The target is an Arm DNA-binding domain-containing protein from Pseudomonadota.

Target sequence: MLTNLALKALKPEPKPYKKSDGGGLFILVEANGSKLWRFTYRHKGKQKLLSGGRFPQVSLVEARAWREMMKHQLALGLDPSEERRKEAEATSVGEGSSFEDVAREWLEARMLS

Starting minibinder sequence: SSKEELKRAAREFLELMKKIRKGEPDADLKKFEELYAILTEDKKLARILSRARFVYPGNPDKVYKELLKAIQ

Here is the predicted structure of the unmutated complex.
Amino acid sequence: MLTNLALKALKPEPKPYKKSDGGGLFILVEANGSKLWRFTYRHKGKQKLLSGGRFPQVSLVEARAWREMMKHQLALGLDPSEERRKEAEATSVGEGSSFEDVAREWLEARMLS
Amino acid sequence: SSKEELKRAAREFLELMKKIRKGEPDADLKKFEELYAILTEDKKLARILSRARFVYPGNPDKVYKELLKAIQ
Repeated sequence: MLTNLALKALKPEPKPYKKSDGGGLFILVEANGSKLWRFTYRHKGKQKLLSGGRFPQVSLVEARAWREMMKHQLALGLDPSEERRKEAEATSVGEGSSFEDVAREWLEARMLS
Repeated sequence: SSKEELKRAAREFLELMKKIRKGEPDADLKKFEELYAILTEDKKLARILSRARFVYPGNPDKVYKELLKAIQ
């Protein structure tokens, strides 16, 4: 299990390396010094990987909370990477639904209340 | 009763999100998952929470307000 102290002490090496926090969560330390949260899981027999942001902007407890949300999606039979792709498509290109369109729908629902 | 349960869960979820955002190492992640599961049983709330990247580095109060509006 990682600690905040251990995360702060991680130093870049010539080859990228990872340190596990369990449950599929790990930190990837790149040669340039970046510390990147990753979540690995299996879905329908395939190994998959998601990016979870950068340490310390995303704290250890935040990354752990993110892992729990991804595990819940898996428990529902959903693929977290597919859910992220669907959301990205809806916000940027969408079936007429960009992020702005979703936000507008939310605002309009509030105004009609 | 169902709406009141969801509102209570949303409030507790907000408080946990705030602890998590502050980086508090003693935040109860088991409770966080349980509340997340309760909230995601509702389709509207599940859509709000499926954009979970708003939690990292999102604004917990904004998420909470969206949840409350959807429960109303």

Every structure and binding outcome here is a computed prediction, and none has been measured experimentally.

What happens when the binder takes R51->F and Y56->H? R51 rests against the target's E87, and Y56 against its V58 and W66. Predicted binding is about the same, so the starting sequence remains the working design. The binder repositions, with F51 grazing the target's E87 and T91 and H56 finding no lasting partner. The original contacts seem dispensable at this stage.

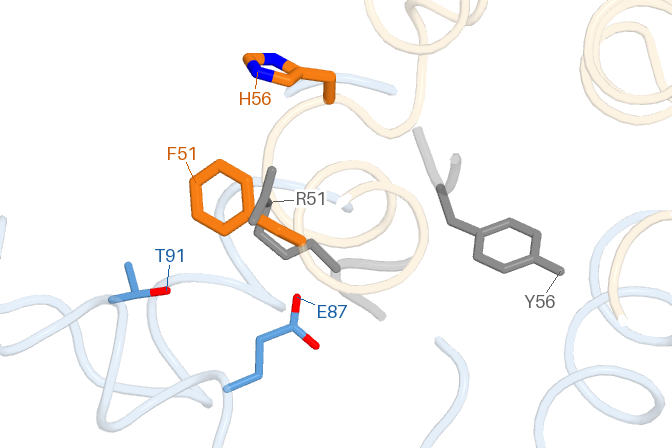
R51->F and Y56->H near the target's E87 and T91, with the old binder laid onto the new pose; old side chains are gray, new ones orange and target residues blue. In every panel, a dashed line is a polar contact in that particular model; the text follows the consensus of the predictions, so the two can differ.

Can lysine stand in for arginine, as in R21->K? R21, in the binder's first helix, forms a salt bridge with the target's E62. The mutation is predicted to weaken binding and is dropped. No reliable pose emerges. Lysine keeps the charge, so arginine's reach or its broader hydrogen-bonding group probably matters too.

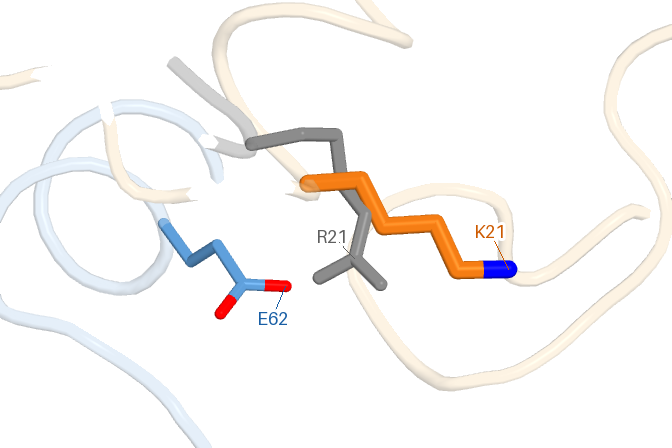
R21->K beside the target's E62.

How does the binder fare with R51->N and E66->M? Its loop residue R51 touches the target's E87, while its E66, in the fifth helix, has no regular partner. This variant is expected to be a weaker binder and is set aside. Its placement is uncertain, and neither mutation can be singled out.

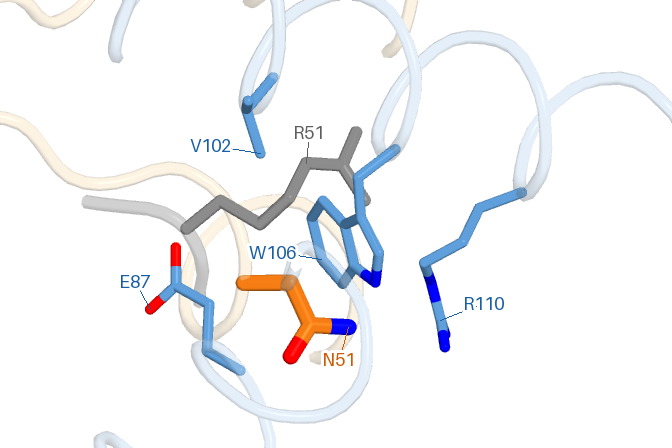
R51->N with the target's E87, V102, W106 and R110.

What about two loop mutations, A27->Q and R51->L? The binder's A27 only brushes the target's V61, and R51 lies against E87. The pair is predicted to weaken binding greatly and is rejected. No dependable pose is found. Leucine removes a positive charge near an acidic target residue, but so did phenylalanine without apparent cost, so that is an incomplete explanation.

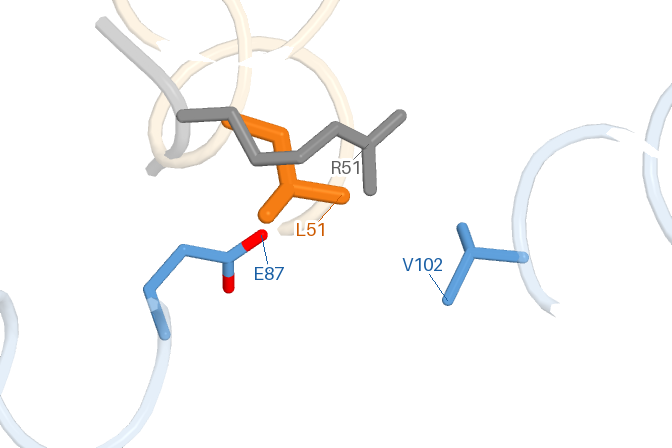
R51->L near the target's E87 and V102, with the variant laid onto the earlier design's pose.

What does reversing a charge with R21->E do? The binder's R21 pairs with the target's E62. The variant is predicted to bind far more weakly and is discarded. The complex cannot be placed with confidence, plausibly because a salt bridge gives way to two negative charges that repel.

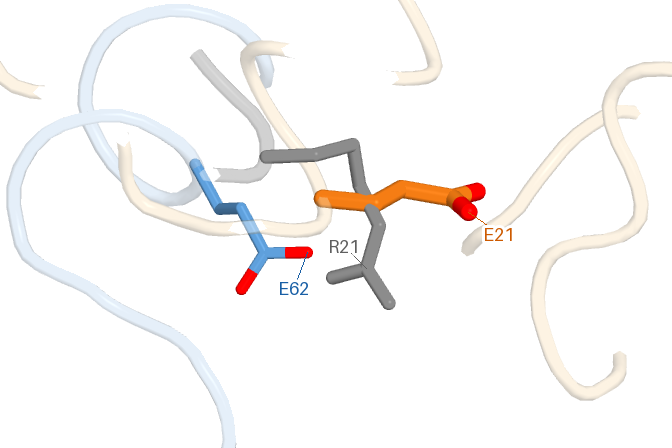
R21->E beside the target's E62.

What follows from P25->E together with E33->R? The binder's P25 is a loop residue with no stable target contact, and its E33, in the second helix, lies against the target's E68. The pair is predicted to strengthen binding and enters the working design. In an adjusted pose, E25 hydrogen-bonds to the target's N4, while R33 forms a salt bridge with E68 and also touches the like-charged K71. Turning an acid-acid contact into an ion pair probably helps, although E25 may share the credit.

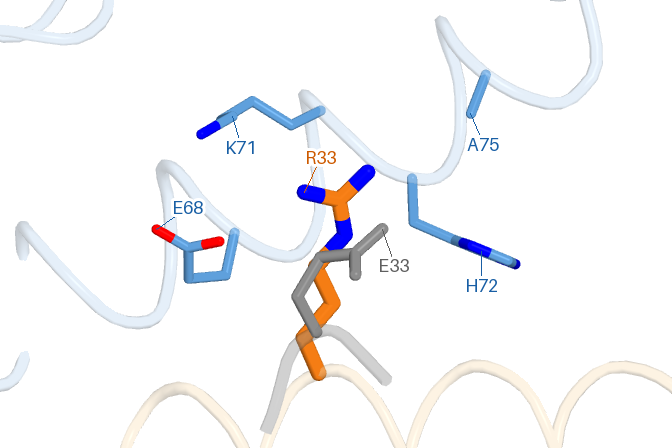
E33->R with the target's E68, K71, H72 and A75.

How does R33->L compare? The binder's R33 lies along the target's E68 and K71 and pairs with the former. Leucine is predicted to weaken binding, so arginine stays. L33 still touches E68 but cannot form the salt bridge, and as the pose moves, the binder's L29 loses the target's R64. This single mutation suggests that arginine offers more than bulk here.

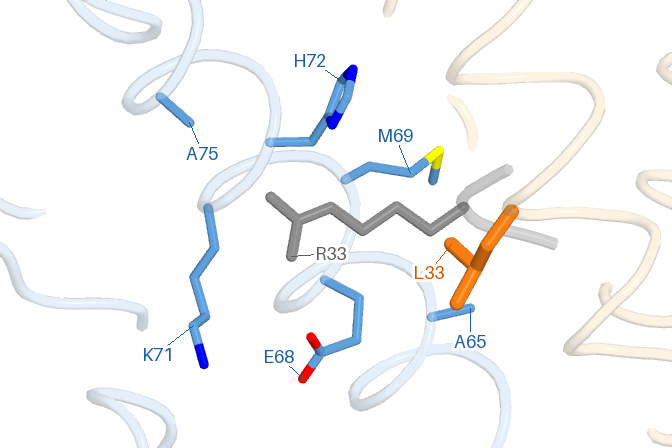
R33->L with the target's A65, E68, M69, K71, H72 and A75.

Does P57->L make a difference? The binder's P57 sits in a loop and has no consistent contact with the target. The variant is predicted to bind more tightly and becomes the working design. L57 has no consistent contact either, so its contacts do not explain the gain. The pose changes, perhaps because replacing proline frees the loop's backbone.

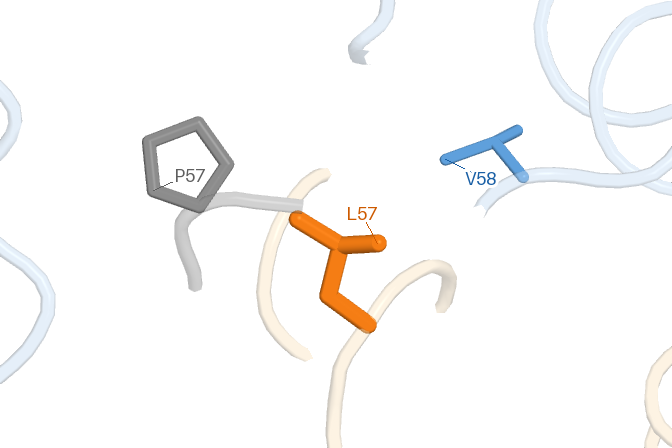
P57->L near the target's V58, with the old binder laid onto the new pose.

What do R33->Y and Y56->H do together? The binder's R33 touches the target's K71 and bridges to E68, and Y56 now rests on V58. A much weaker binder is expected, and neither mutation is kept. In the altered pose, Y33 lies against the target's E68 and H72, and H56 still meets V58. The missing salt bridge is a likely contributor, as with leucine, though histidine's share is unknown.

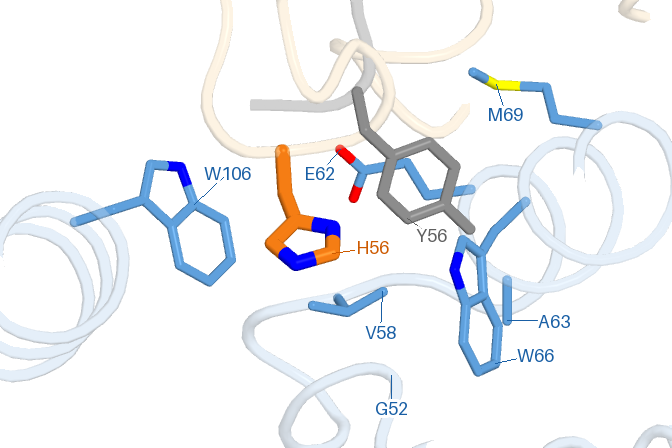
Y56->H with the target's V58, E62, W66, M69 and W106 among the residues drawn.

How does the binder's second helix respond to F32->L and Y36->R? F32 covers the target's A65 and M69, and Y36 covers M69 and H72. The variant is predicted to bind much more weakly and is rejected. No trustworthy pose results. The two rings probably shield a largely nonpolar patch that a smaller side chain and a charged one cover poorly.

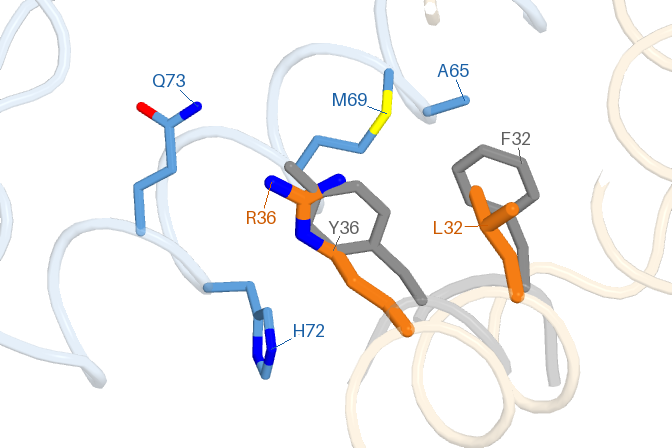
F32->L and Y36->R with the target's A65, M69, H72 and Q73.

What comes of the conservative mutations E24->D and S50->T? The binder's E24, in a loop, grazes the target's V61, and S50, in the third helix, grazes E87. Together they are predicted to strengthen binding, and both join the working design. D24 remains peripheral, but T50 settles against the target's Q73 and L78. As the binder shifts, its R33 reaches the target's H72, Y36 hydrogen-bonds to Q73, and Y56 hydrogen-bonds to R84. Threonine's extra methyl group may favor this seating, though the trial does not separate it from D24.

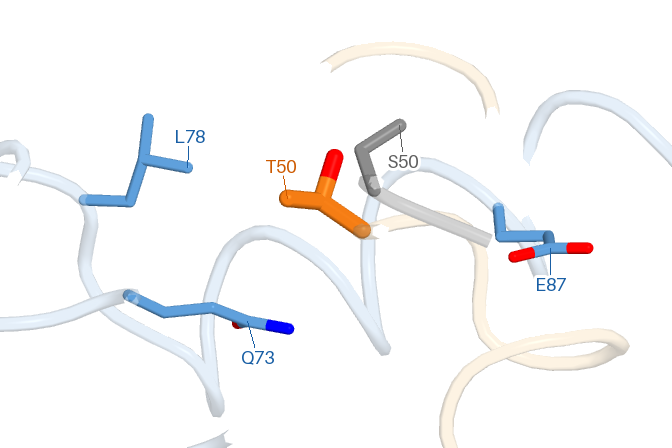
S50->T with the target's Q73, L78 and E87.

What is the effect of R21->S with V55->M? Besides bridging to the target's E62, the binder's R21 now hydrogen-bonds to the backbone of A109 and lies against A109 and the like-charged R110. V55, in the fourth helix, touches the target's M70. The pair is predicted to weaken binding sharply and is dropped. S21 hardly reaches E62, M55 has no lasting partner, and the binder's second helix loses contacts with H72 and Q73. Serine's short, neutral side chain is a likely cause, in line with the other replacements of R21.

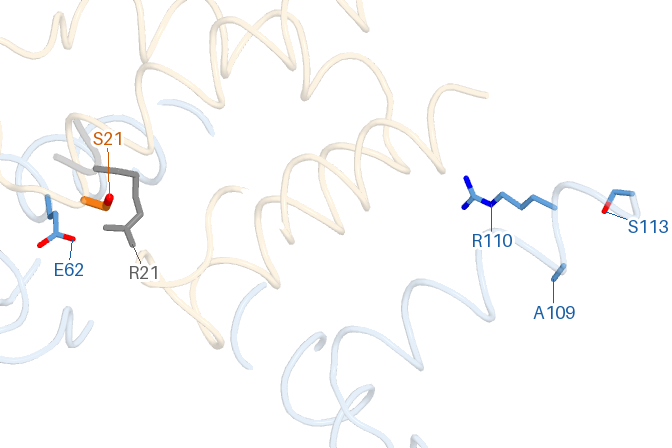
R21->S with the target's E62, A109, R110 and S113.

Does S1->P at the binder's N-terminus matter? S1 has no regular contact with the target. Predicted binding is essentially unchanged, and the working design keeps serine. P1 also stays clear of the target, which probably explains the indifference.

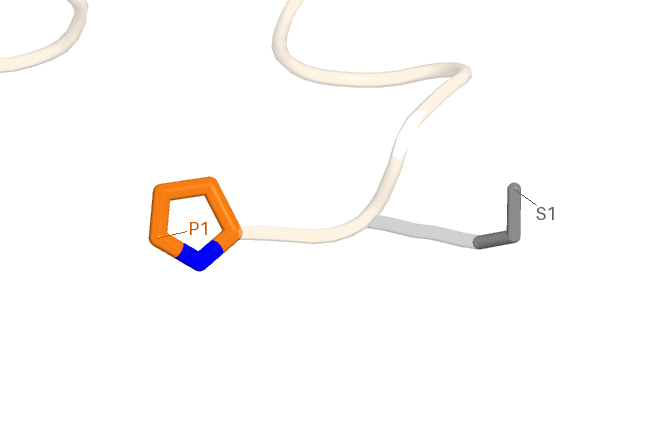
S1->P, with the old binder laid onto the new pose and no target residue close enough to draw.

And what of K31->R? K31 belongs to the binder's second helix but has no steady partner on the target. Binding is predicted to stay about level, so the mutation is not adopted. R31 keeps the charge and likewise makes no lasting contact. Elsewhere, the binder's R53 gains a salt bridge with the target's E87, to no evident benefit.

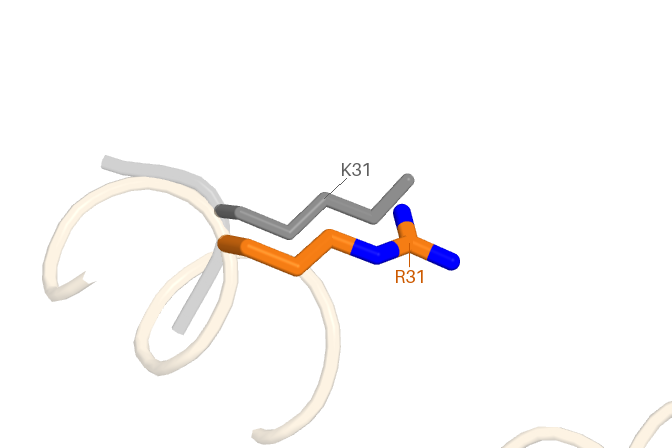
K31->R, with no target residue close enough to draw.

Where do I20->K and Y56->Q lead? The binder's I20 sits against the target's V61, E62 and A65. Y56 now nestles among the target's W66, R84 and W106, hydrogen-bonding to R84 and, through a backbone contact, to R110. The variant is expected to be a far weaker binder and is discarded. Its pose is unresolved. A charge on the mostly nonpolar patch and the loss of a ring between tryptophans could each be costly.

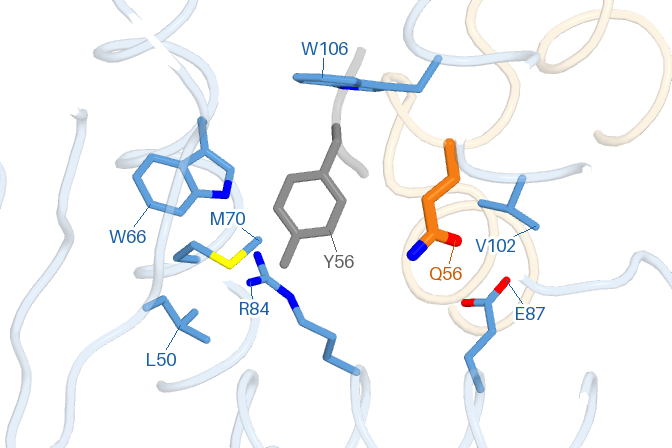
Y56->Q with target residues including W66, M70, R84 and W106, the variant laid onto the earlier design's pose.

How do A37->L and R51->M play out? The binder's A37, in the second helix, sits against the target's H72, and R51 against E87. The pair is predicted to weaken binding substantially and is not kept. Both new side chains only skim those partners, and the displaced binder loses the contact between its R33 and the target's K71. Leucine may be too bulky where alanine fitted closely, but methionine could also contribute.

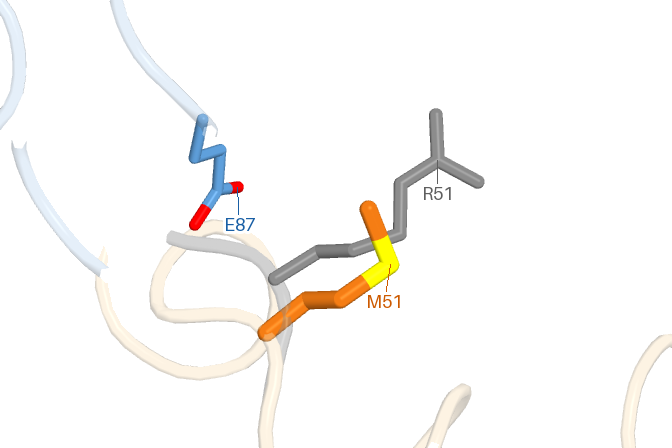
R51->M beside the target's E87.

What happens with two tyrosines, R51->Y and K62->Y? The binder's R51 touches the target's E87, and its K62, in the fifth helix, forms a salt bridge with the target's E105. Weaker binding is predicted, and the working design stands. Y51 still meets E87, but Y62 has no stable partner, and in the shifted pose the binder's Y36 loses its hydrogen bond to the target's Q73. Losing the ion pair with E105 plausibly accounts for part of the decline.

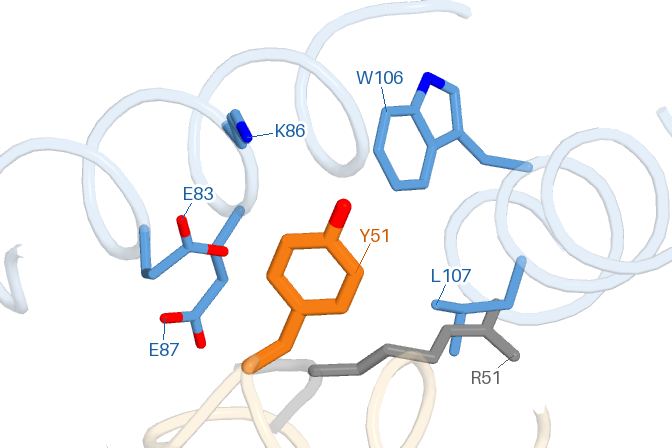
R51->Y with the target's E83, K86, E87, W106 and L107.

What results from I20->L and R53->H? The binder's I20 touches the target's V61, E62 and A65, while R53, in the fourth helix, hydrogen-bonds to the target's S97 and rests on V102. The variant is predicted to bind far more weakly and is rejected. L20 retains only V61 and A65, H53 moves to the target's E83, and the binder's Y56 loses both its W66 contact and its hydrogen bond to R84. Either isoleucine's shape or arginine's reach may be needed to hold the pose.

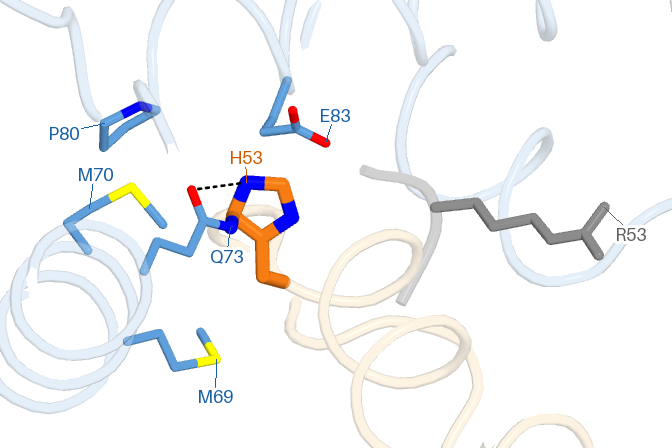
R53->H with the target's M69, M70, Q73, P80 and E83, the old binder laid onto the new pose.

The best design overall carries E24->D, P25->E, E33->R, S50->T and P57->L. It has a confidently modelled interface and is predicted to bind far more tightly than the starting design.

Final sequence: SSKEELKRAAREFLELMKKIRKGDEDADLKKFRELYAILTEDKKLARILTRARFVYLGNPDKVYKELLKAIQ

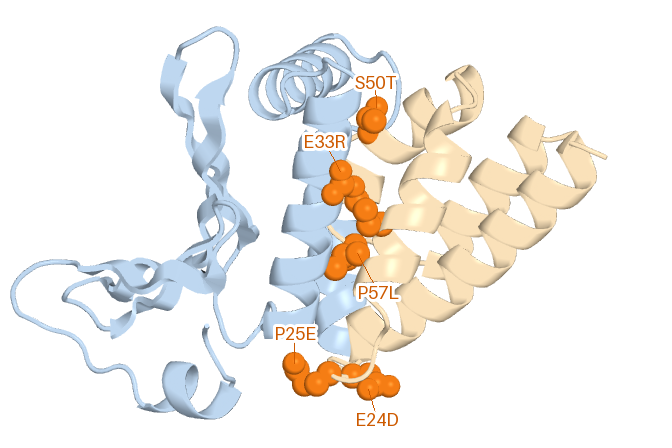
The final complex, with the target pale blue, the binder pale orange and side chains that differ from the start as orange spheres.

Against this target, the predictions favor arginine at binder positions 21 and 33, paired with the target's E62 and E68, and single mutations support both choices. They also favor leucine over proline at 57, which in the final complex touches the target's E62 and M69. The binder's I20, L29, F32 and Y36 provide nonpolar and aromatic cover along the target helix from V61 to H72, where the small A37 fits closely and T40 adds a hydrogen bond.

The remaining preferences are less certain because they come from paired mutations. They are glutamate at binder position 25 for the target's N4, threonine at 50 for Q73 and L78, arginine at 53 for S97 and V102, tyrosine at 56 among W66, R84 and W106, and lysine at 62 for E105. No variant replacing the binder's R51 improves predicted binding, while similar choices at 1 and 31 matter little. The predictions argue against replacing R21 even with lysine, removing the positive charge at 33, or bringing charged side chains onto the target's nonpolar patch around V61, A65 and M69.